A tryptophan sits on a helix of our target, a bacterial DUF5615 domain-containing protein, in a site it shares with several leucines, a cysteine and a few acidic side chains.

Here is the target: MLSLLSDENFNGDIVRGLFLRQPNLDLLRVQDVGLREVDDPAILAWAAINGRILLTHDRATMPDFAYNRLVSGESMAGIFVVNDRMPIRQAIDELLLLIDCSEQAEWKGIVLYLPL

And here is our starting minibinder, 93 residues long: GLDRKKMKKYVKFDLSIKKFKSAEEVKGYFKEKISFMALAFGDLEQLKVLMKVADGKNRKKYFKQYLIVENAADQLKVAFRKLAREYFKLLAQ

Predicted structure:
């Protein structure tokens, strides 16, 4: 089981589908933890402190902020970059495979792109 | 760029997808390959960045490395997309 944080623009249909299939999922949304409208570097810092893998559709800038943290010697709990055009069912299936079949520590410092 | 030891792993990479009889087999296979999957996707992103800033001989070297890692990553993408569907099909049994 992974501990996840979805950013503000992450597709709500994916989140709902994940919870329908895994009701005990440990996923927090940025808007639910008081990070609404907070900039991306601050979101990454919060995720690192709280040991949460970030779910995002932002392939343009979020990976660069993550690499900047790593270059600066700062920690990063991991990022799953989900293509915003992949079929929602495929996104849910691939995320659930990761949740069921991997461990939190394996993703420290890793940017992973979906689809797999 | 990537070192010779890592490049050898990608050059020799051959992912054979077997038929799975249970969700536990899929999970075991995925756990075995997860570290390599994470490395491959991270290395592709790193090589993209290196090619953007490099010139001349180094850009050509990074592009050749990119093509080799991309082939391994494409095999992984096809395999893991199929694995996700198979896992949940078998889990429902």
């Amino acid at each position: 089981m992974l501990s996840l944080l979805s950013d503000e623009n992450f597709n709500g249909d994916i989140v709902r589908g994940l919870f329908l299939r895994q009701p005990n999922l440990d996923l927090l949304r940025v808007q639910d933890v008081g990070l609404r409208e907070v900039d991306d570097p601050a979101i990454l810092a919060w995720a690192a402190i709280n040991g949460r893998i970030l779910l995002t559709h932002d392939r343009a800038t979020m990976p660069d902020f993550a690499y900047n943290r790593l270059v600066s010697g700062e920690s990063m709990a991991g990022i799953f970059v989900v293509n915003d055009r992949m079929p929602i069912r495929q996104a849910i299936d691939e995320l659930l495979l990761l949740i069921d079949c991997s461990e939190q520590a394996e993703w420290k410092g890793i940017v992973l792109y979906l689809p797999l | 760029g990537l070192d010779r030891k890592k490049m050898k792993k990608y050059v020799k990479f051959d992912l054979s997808i077997k038929k799975f009889k249970s969700a536990e087999e899929v999970k075991g296979y995925f756990k075995e390959k997860i570290s390599f999957m994470a490395l491959a996707f991270g290395d592709l992103e790193q090589l993209k960045v290196l090619m953007k800033v490099a010139d001349g001989k180094n850009r050509k070297k990074y592009f050749k490395q990119y093509l080799i890692v991309e082939n391994a990553a494409d095999q992984l993408k096809v395999a893991f997309r199929k694995l996700a569907r198979e896992y949940f099909k078998l889990l429902a049994q």

The binder meets the target with its second and third helices. Every structure and outcome we discuss comes from computational prediction, with nothing measured at the bench.

We begin with Y87L, in binder helix 3, and the predicted effect is negative. The tyrosine lies against target L97, D100 and C101 and hydrogen-bonds to D100. With leucine, the binder cannot be placed reliably, perhaps because it needs the ring's reach or its hydroxyl. The start remains the running best.

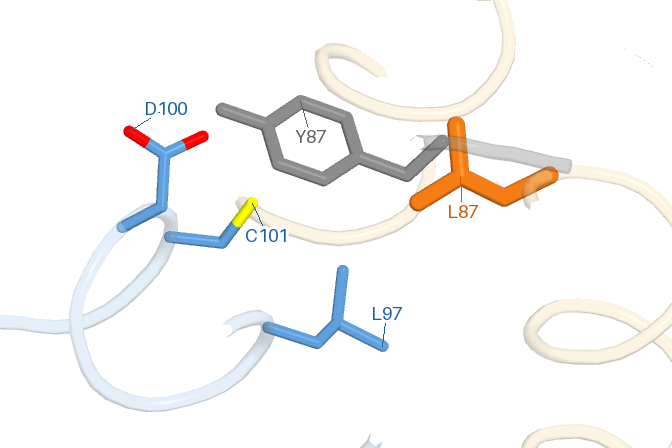
Binder mutation Y87L beside target L97, D100 and C101, with the old side chain gray, the new one orange and target residues blue. Here and below, any dashes link polar atoms that lie close in one sampled model; the text follows the consensus of the predictions, so the two can differ.

Step two combines K27I, A84K and R85N, also with a negative predicted effect. Binder K27, in helix 2, hydrogen-bonds to the backbone of target D100. In helix 3, A84 grazes target E94 and L97, while R85 has no stable partner. A lost bond or crowding at 84 could be responsible, but the new pose is too uncertain to tell.

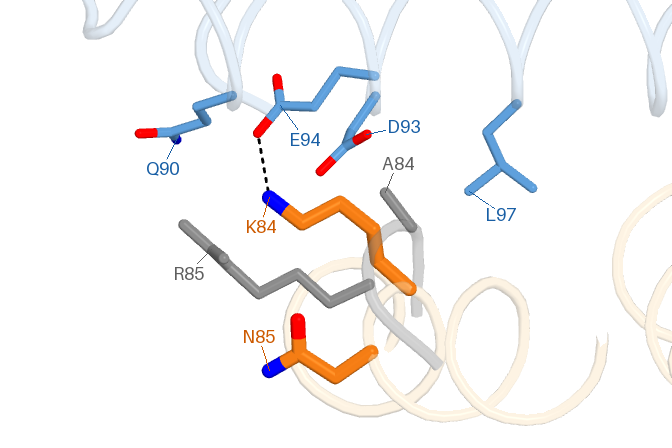
Binder mutations A84K and R85N near target Q90, D93, E94 and L97.

For F30V, K31W and R81Q, the predicted effect is again negative. Binder F30 covers target L97, L98 and C101, K31 leans on C101, and R81 makes only glancing contact. The variant has no dependable pose. Valine may be too small for that hydrophobic patch, though we cannot separate the mutations.

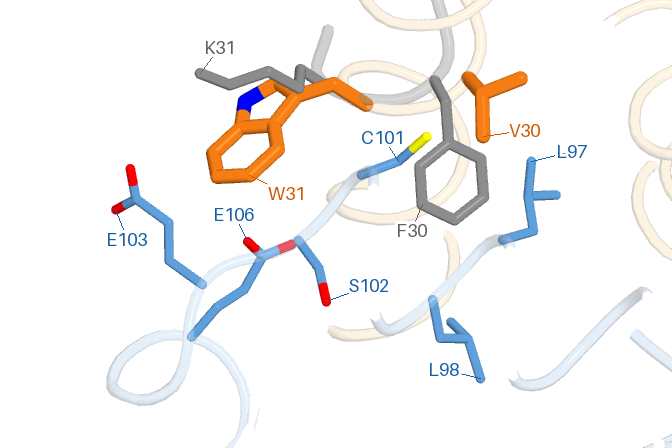
Binder mutations F30V and K31W with target L97, L98, C101 and nearby residues.

Next come E45D, Y87F and F88L, and their predicted effect is negative. Binder E45 has no lasting contact, but Y87 bonds to target D100 and F88 rests on target D93, L96 and L97. Removing a hydroxyl and a neighboring ring plausibly loosens this end of helix 3, although the resulting arrangement is unclear.

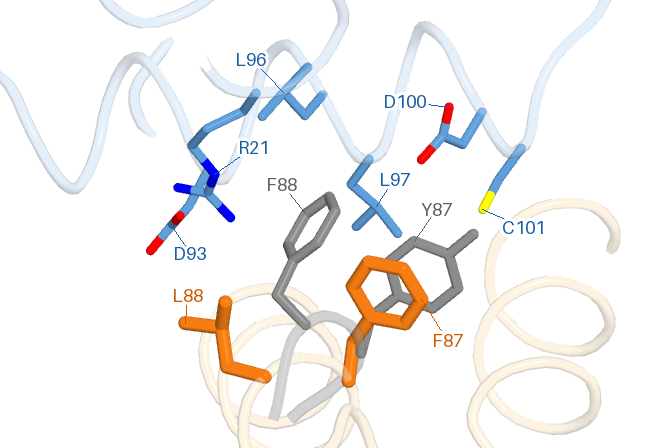
Binder mutations F88L and Y87F, laid onto the earlier pose, near target D93, L96, L97 and D100.

Step five, E32K, is predicted to be neutral. Neither side chain at this helix 2 position engages the target steadily, which probably explains why reversing the charge matters so little. We keep the starting design.

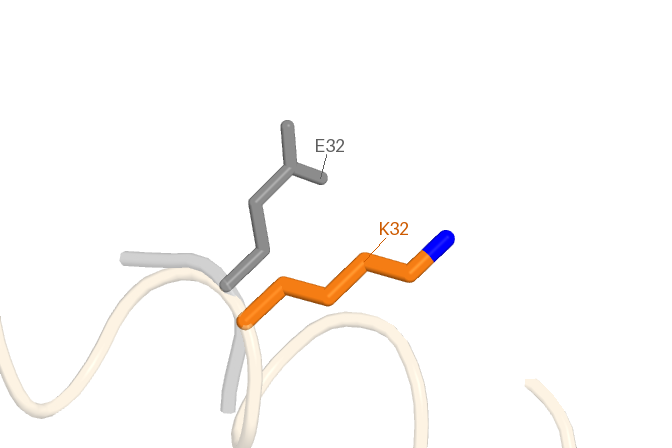
Binder mutation E32K, with no target residue close enough to draw.

Now take E45T with A84S. The predicted effect is strongly positive, and this becomes the running best. Where glutamate had no steady partner, binder T45 nestles against target Y67 and I110 and hydrogen-bonds to the backbone of V111. Threonine suits such a strand, offering both a methyl and a hydroxyl. Further along helix 2, binder K48, V49 and V53 gain target Y67, L70 and V71 respectively, while binder F80 leaves target L116. S84 only brushes target L97, so T45 is the likelier cause, though it is never tested alone.

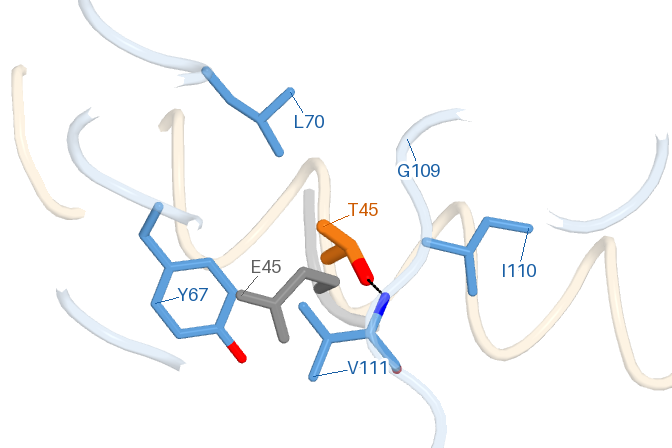
Binder mutation E45T, with the old binder laid onto the new pose, near target Y67, I110 and V111.

Adding S35R, V53I and K77V has essentially no predicted effect. Binder position 35 trades a hydrogen bond to target E106 for packing, and position 53 eases off target V71. V77 loses lysine's bond to the target's P115 backbone but still touches L116. Binder F80 gains target L97 and L116, which may compensate. We carry none of these forward.

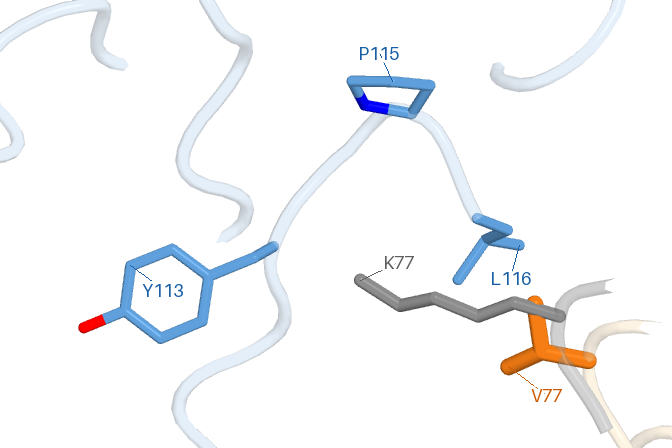
Binder mutation K77V beside target Y113, P115 and L116.

Step eight pairs V49Q with K77V, for a strongly negative predicted effect. Binder V49 sits among target Y67, L70 and V71, K77 holds the target's tail, and with both changed no reliable pose emerges. Since K77V is tolerated in the previous combination, suspicion falls on putting polar glutamine into a hydrophobic patch.

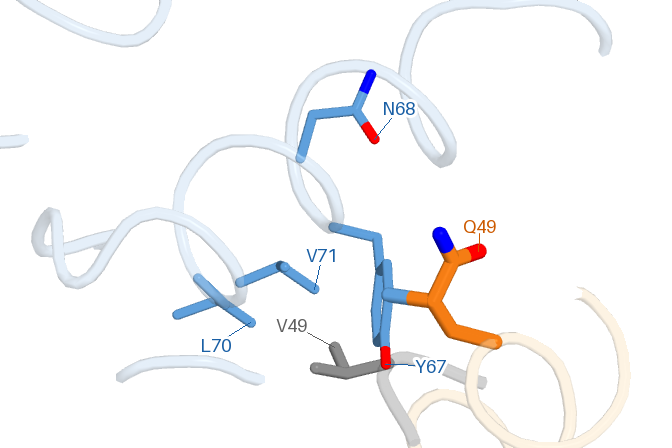
Binder mutation V49Q among target Y67, N68, L70 and V71.

What about M37F, F41W and K48L, all in helix 2? The predicted effect is negative. Binder position 37 adds target W107 and L112 to its L116 contact, while 41 stays on target L112 and 48 on target Y67. Binder V49 loses Y67, so the bigger rings may shift the helix, but the contacts offer no clear explanation.

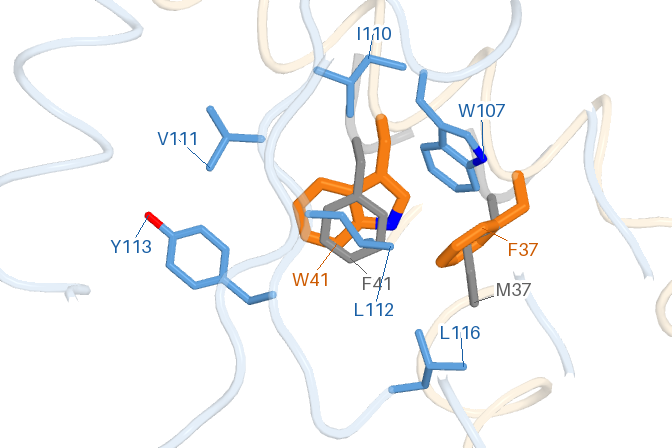
Binder mutations F41W and M37F near target W107, L112, Y113 and L116.

With K27N and F88I, the predicted effect is large and negative. Binder position 27 keeps target C101 but loses D100, and 88 keeps target D93 but loses L97. Farther away, binder T45 slips off target I110. The shorter side chains may seat the binder less well, though neither mutation is isolated.

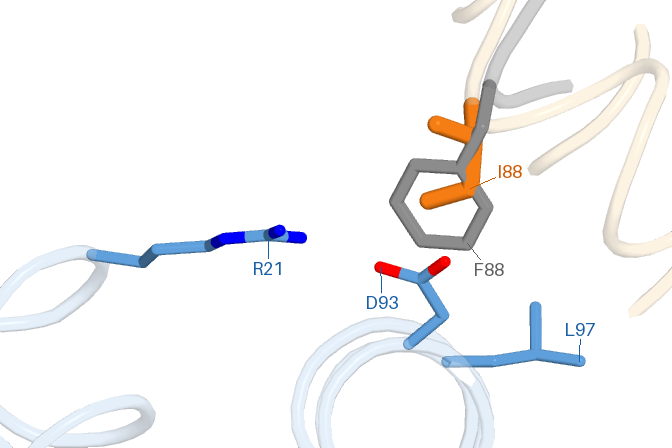
Binder mutation F88I beside target R21, D93 and L97.

Step eleven brings F30W and F88R, and the predicted effect is neutral, leaving the running best unchanged. Binder W30 keeps target L97 but loses C101. Binder positions 87 and 88 both let go of L97, yet R88 forms a salt bridge with target D93. Charge pairing may therefore make up for some lost packing.

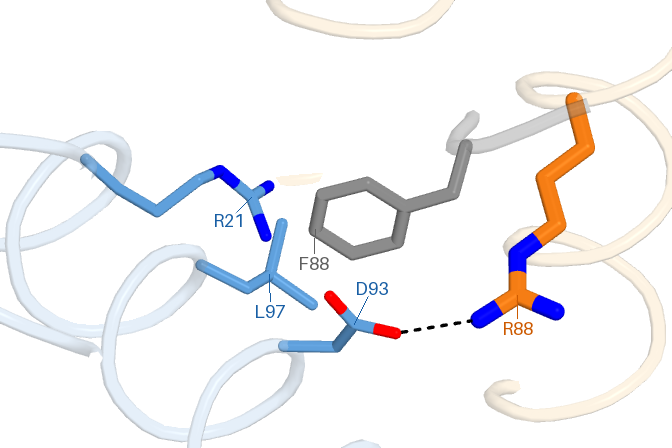
Binder mutation F88R beside target R21, D93 and L97.

M37I with K48M likewise makes little predicted difference, and we set it aside. Binder position 37 goes from resting on target L116 to skimming W107 and L112. At 48, methionine lies on target Y67 as lysine does, suggesting that this contact needs no charge.

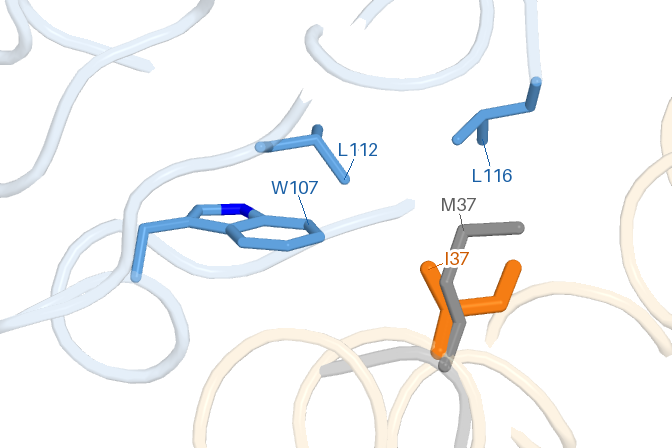
Binder mutation M37I near target W107, L112 and L116.

Then we have A38Y, whose predicted effect is positive. The alanine, in helix 2, touches only target W107. Tyrosine keeps that contact, reaches S102 and E106, and hydrogen-bonds to the backbone of E103, so its ring and hydroxyl seem to suit this partly polar surface. Binder K27 also gains a salt bridge with target D100 and binder R81 meets target L116, while binder I34 loses W107. This is our new running best.

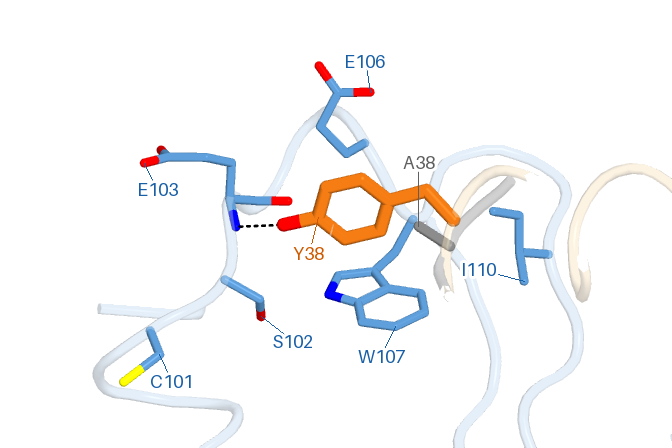
Binder mutation A38Y with target S102, E103, E106 and W107.

Step fourteen makes V49Y, K77E and S84K, and the predicted effect is sharply negative. With no trustworthy pose, we reason from the old contacts. Tyrosine may overfill valine's place among target Y67, L70 and V71. Glutamate cannot donate lysine's hydrogen bonds to the backbone of target Y113 and P115. And lysine at 84 may crowd target D93, E94 and L97, which serine merely grazes. Any of these could contribute.

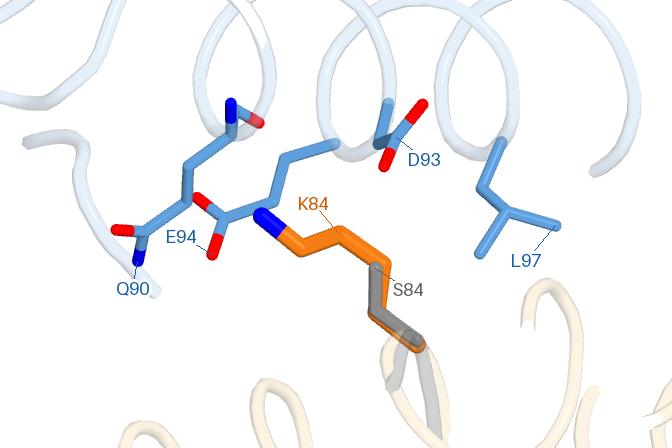
Binder mutation S84K, laid onto the earlier pose, near target Q90, D93, E94 and L97.

Combining M37I with Y38A gives a negative predicted effect. Binder position 37 makes only faint contact either way, while alanine at 38 retains just target W107. The binder also loses its salt bridge to target D100 and its bond to the Y113 backbone, despite some gains elsewhere. Given step thirteen, removing the tyrosine is the likely cost, and the running best keeps Y38.

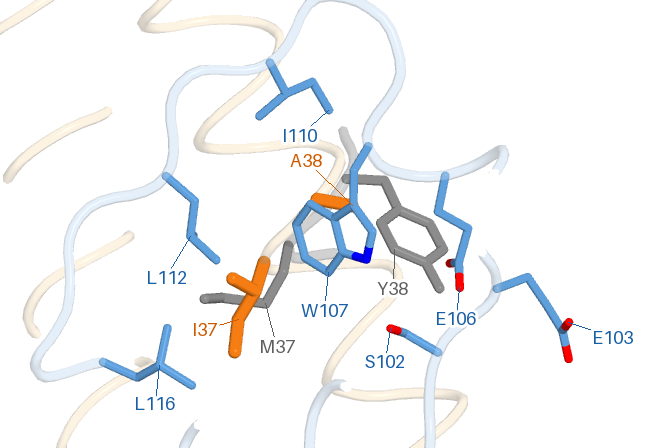
Binder mutations Y38A and M37I near target S102, E106, W107, L112 and L116.

For D14I, Y38A and K48M together, the predicted effect is positive, and all three are carried forward. Binder A38 again keeps only target W107, and M48 stays on target Y67. Position 14, in helix 1, has no steady target contact before or after. Binder I34 gains target L98 and S102, binder F41 gains target Y113, and binder R81 stops packing against target L116. These contacts do not really explain why losing the tyrosine is now affordable. Perhaps I14 alters the binder's own fold, but that is untested.

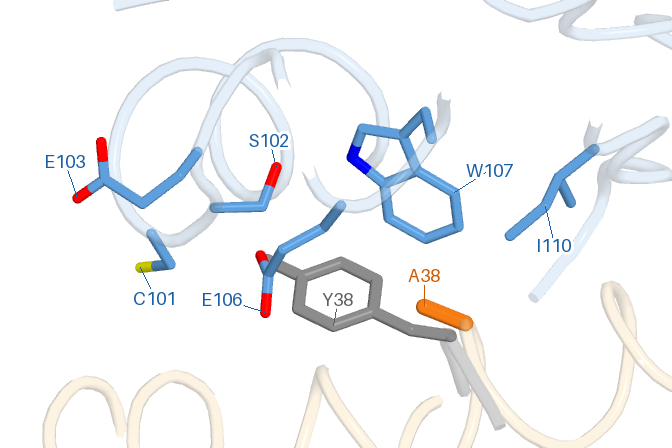
Binder mutation Y38A with target S102, E103, E106 and W107.

That gives us the best design overall. It differs from the start by D14I, E45T, K48M and A84S, with a strongly positive predicted effect and a confidently modelled interface.

Its sequence is: GLDRKKMKKYVKFILSIKKFKSAEEVKGYFKEKISFMALAFGDLTQLMVLMKVADGKNRKKYFKQYLIVENAADQLKVAFRKLSREYFKLLAQ

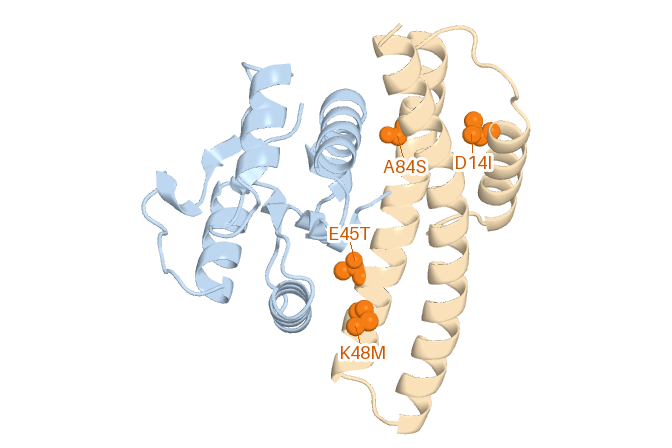
The whole final complex, with the target pale blue, the binder pale orange and side chains that differ from the start as orange spheres.

So what does this target want? The predictions favor hydrophobic cover for target L97, L98 and C101, supplied by binder F30, I34, Y87 and F88, with lysine kept at 27. Tryptophan at 30 and arginine at 88 are tolerated together. Along helix 2, they favor M37 and F41 against target L116, L112 and Y113, and alanine or tyrosine at 38 against W107, with tyrosine ahead when it is the only change. They favor threonine at 45 for the target's V111 backbone, methionine or lysine at 48, and compact valine at 49 for the patch around Y67. In the final model, binder K52 pairs with target D64, and binder K77 and R81 hydrogen-bond to the backbone at the target's end.

As for what to avoid, the evidence comes mostly from combined mutations. The predictions disfavor smaller aliphatic replacements for the binder's rings at 30, 87 and 88, shorter side chains at 27, larger rings at 37 and 41 together, lysine at 84, and a polar or bulky residue at 49.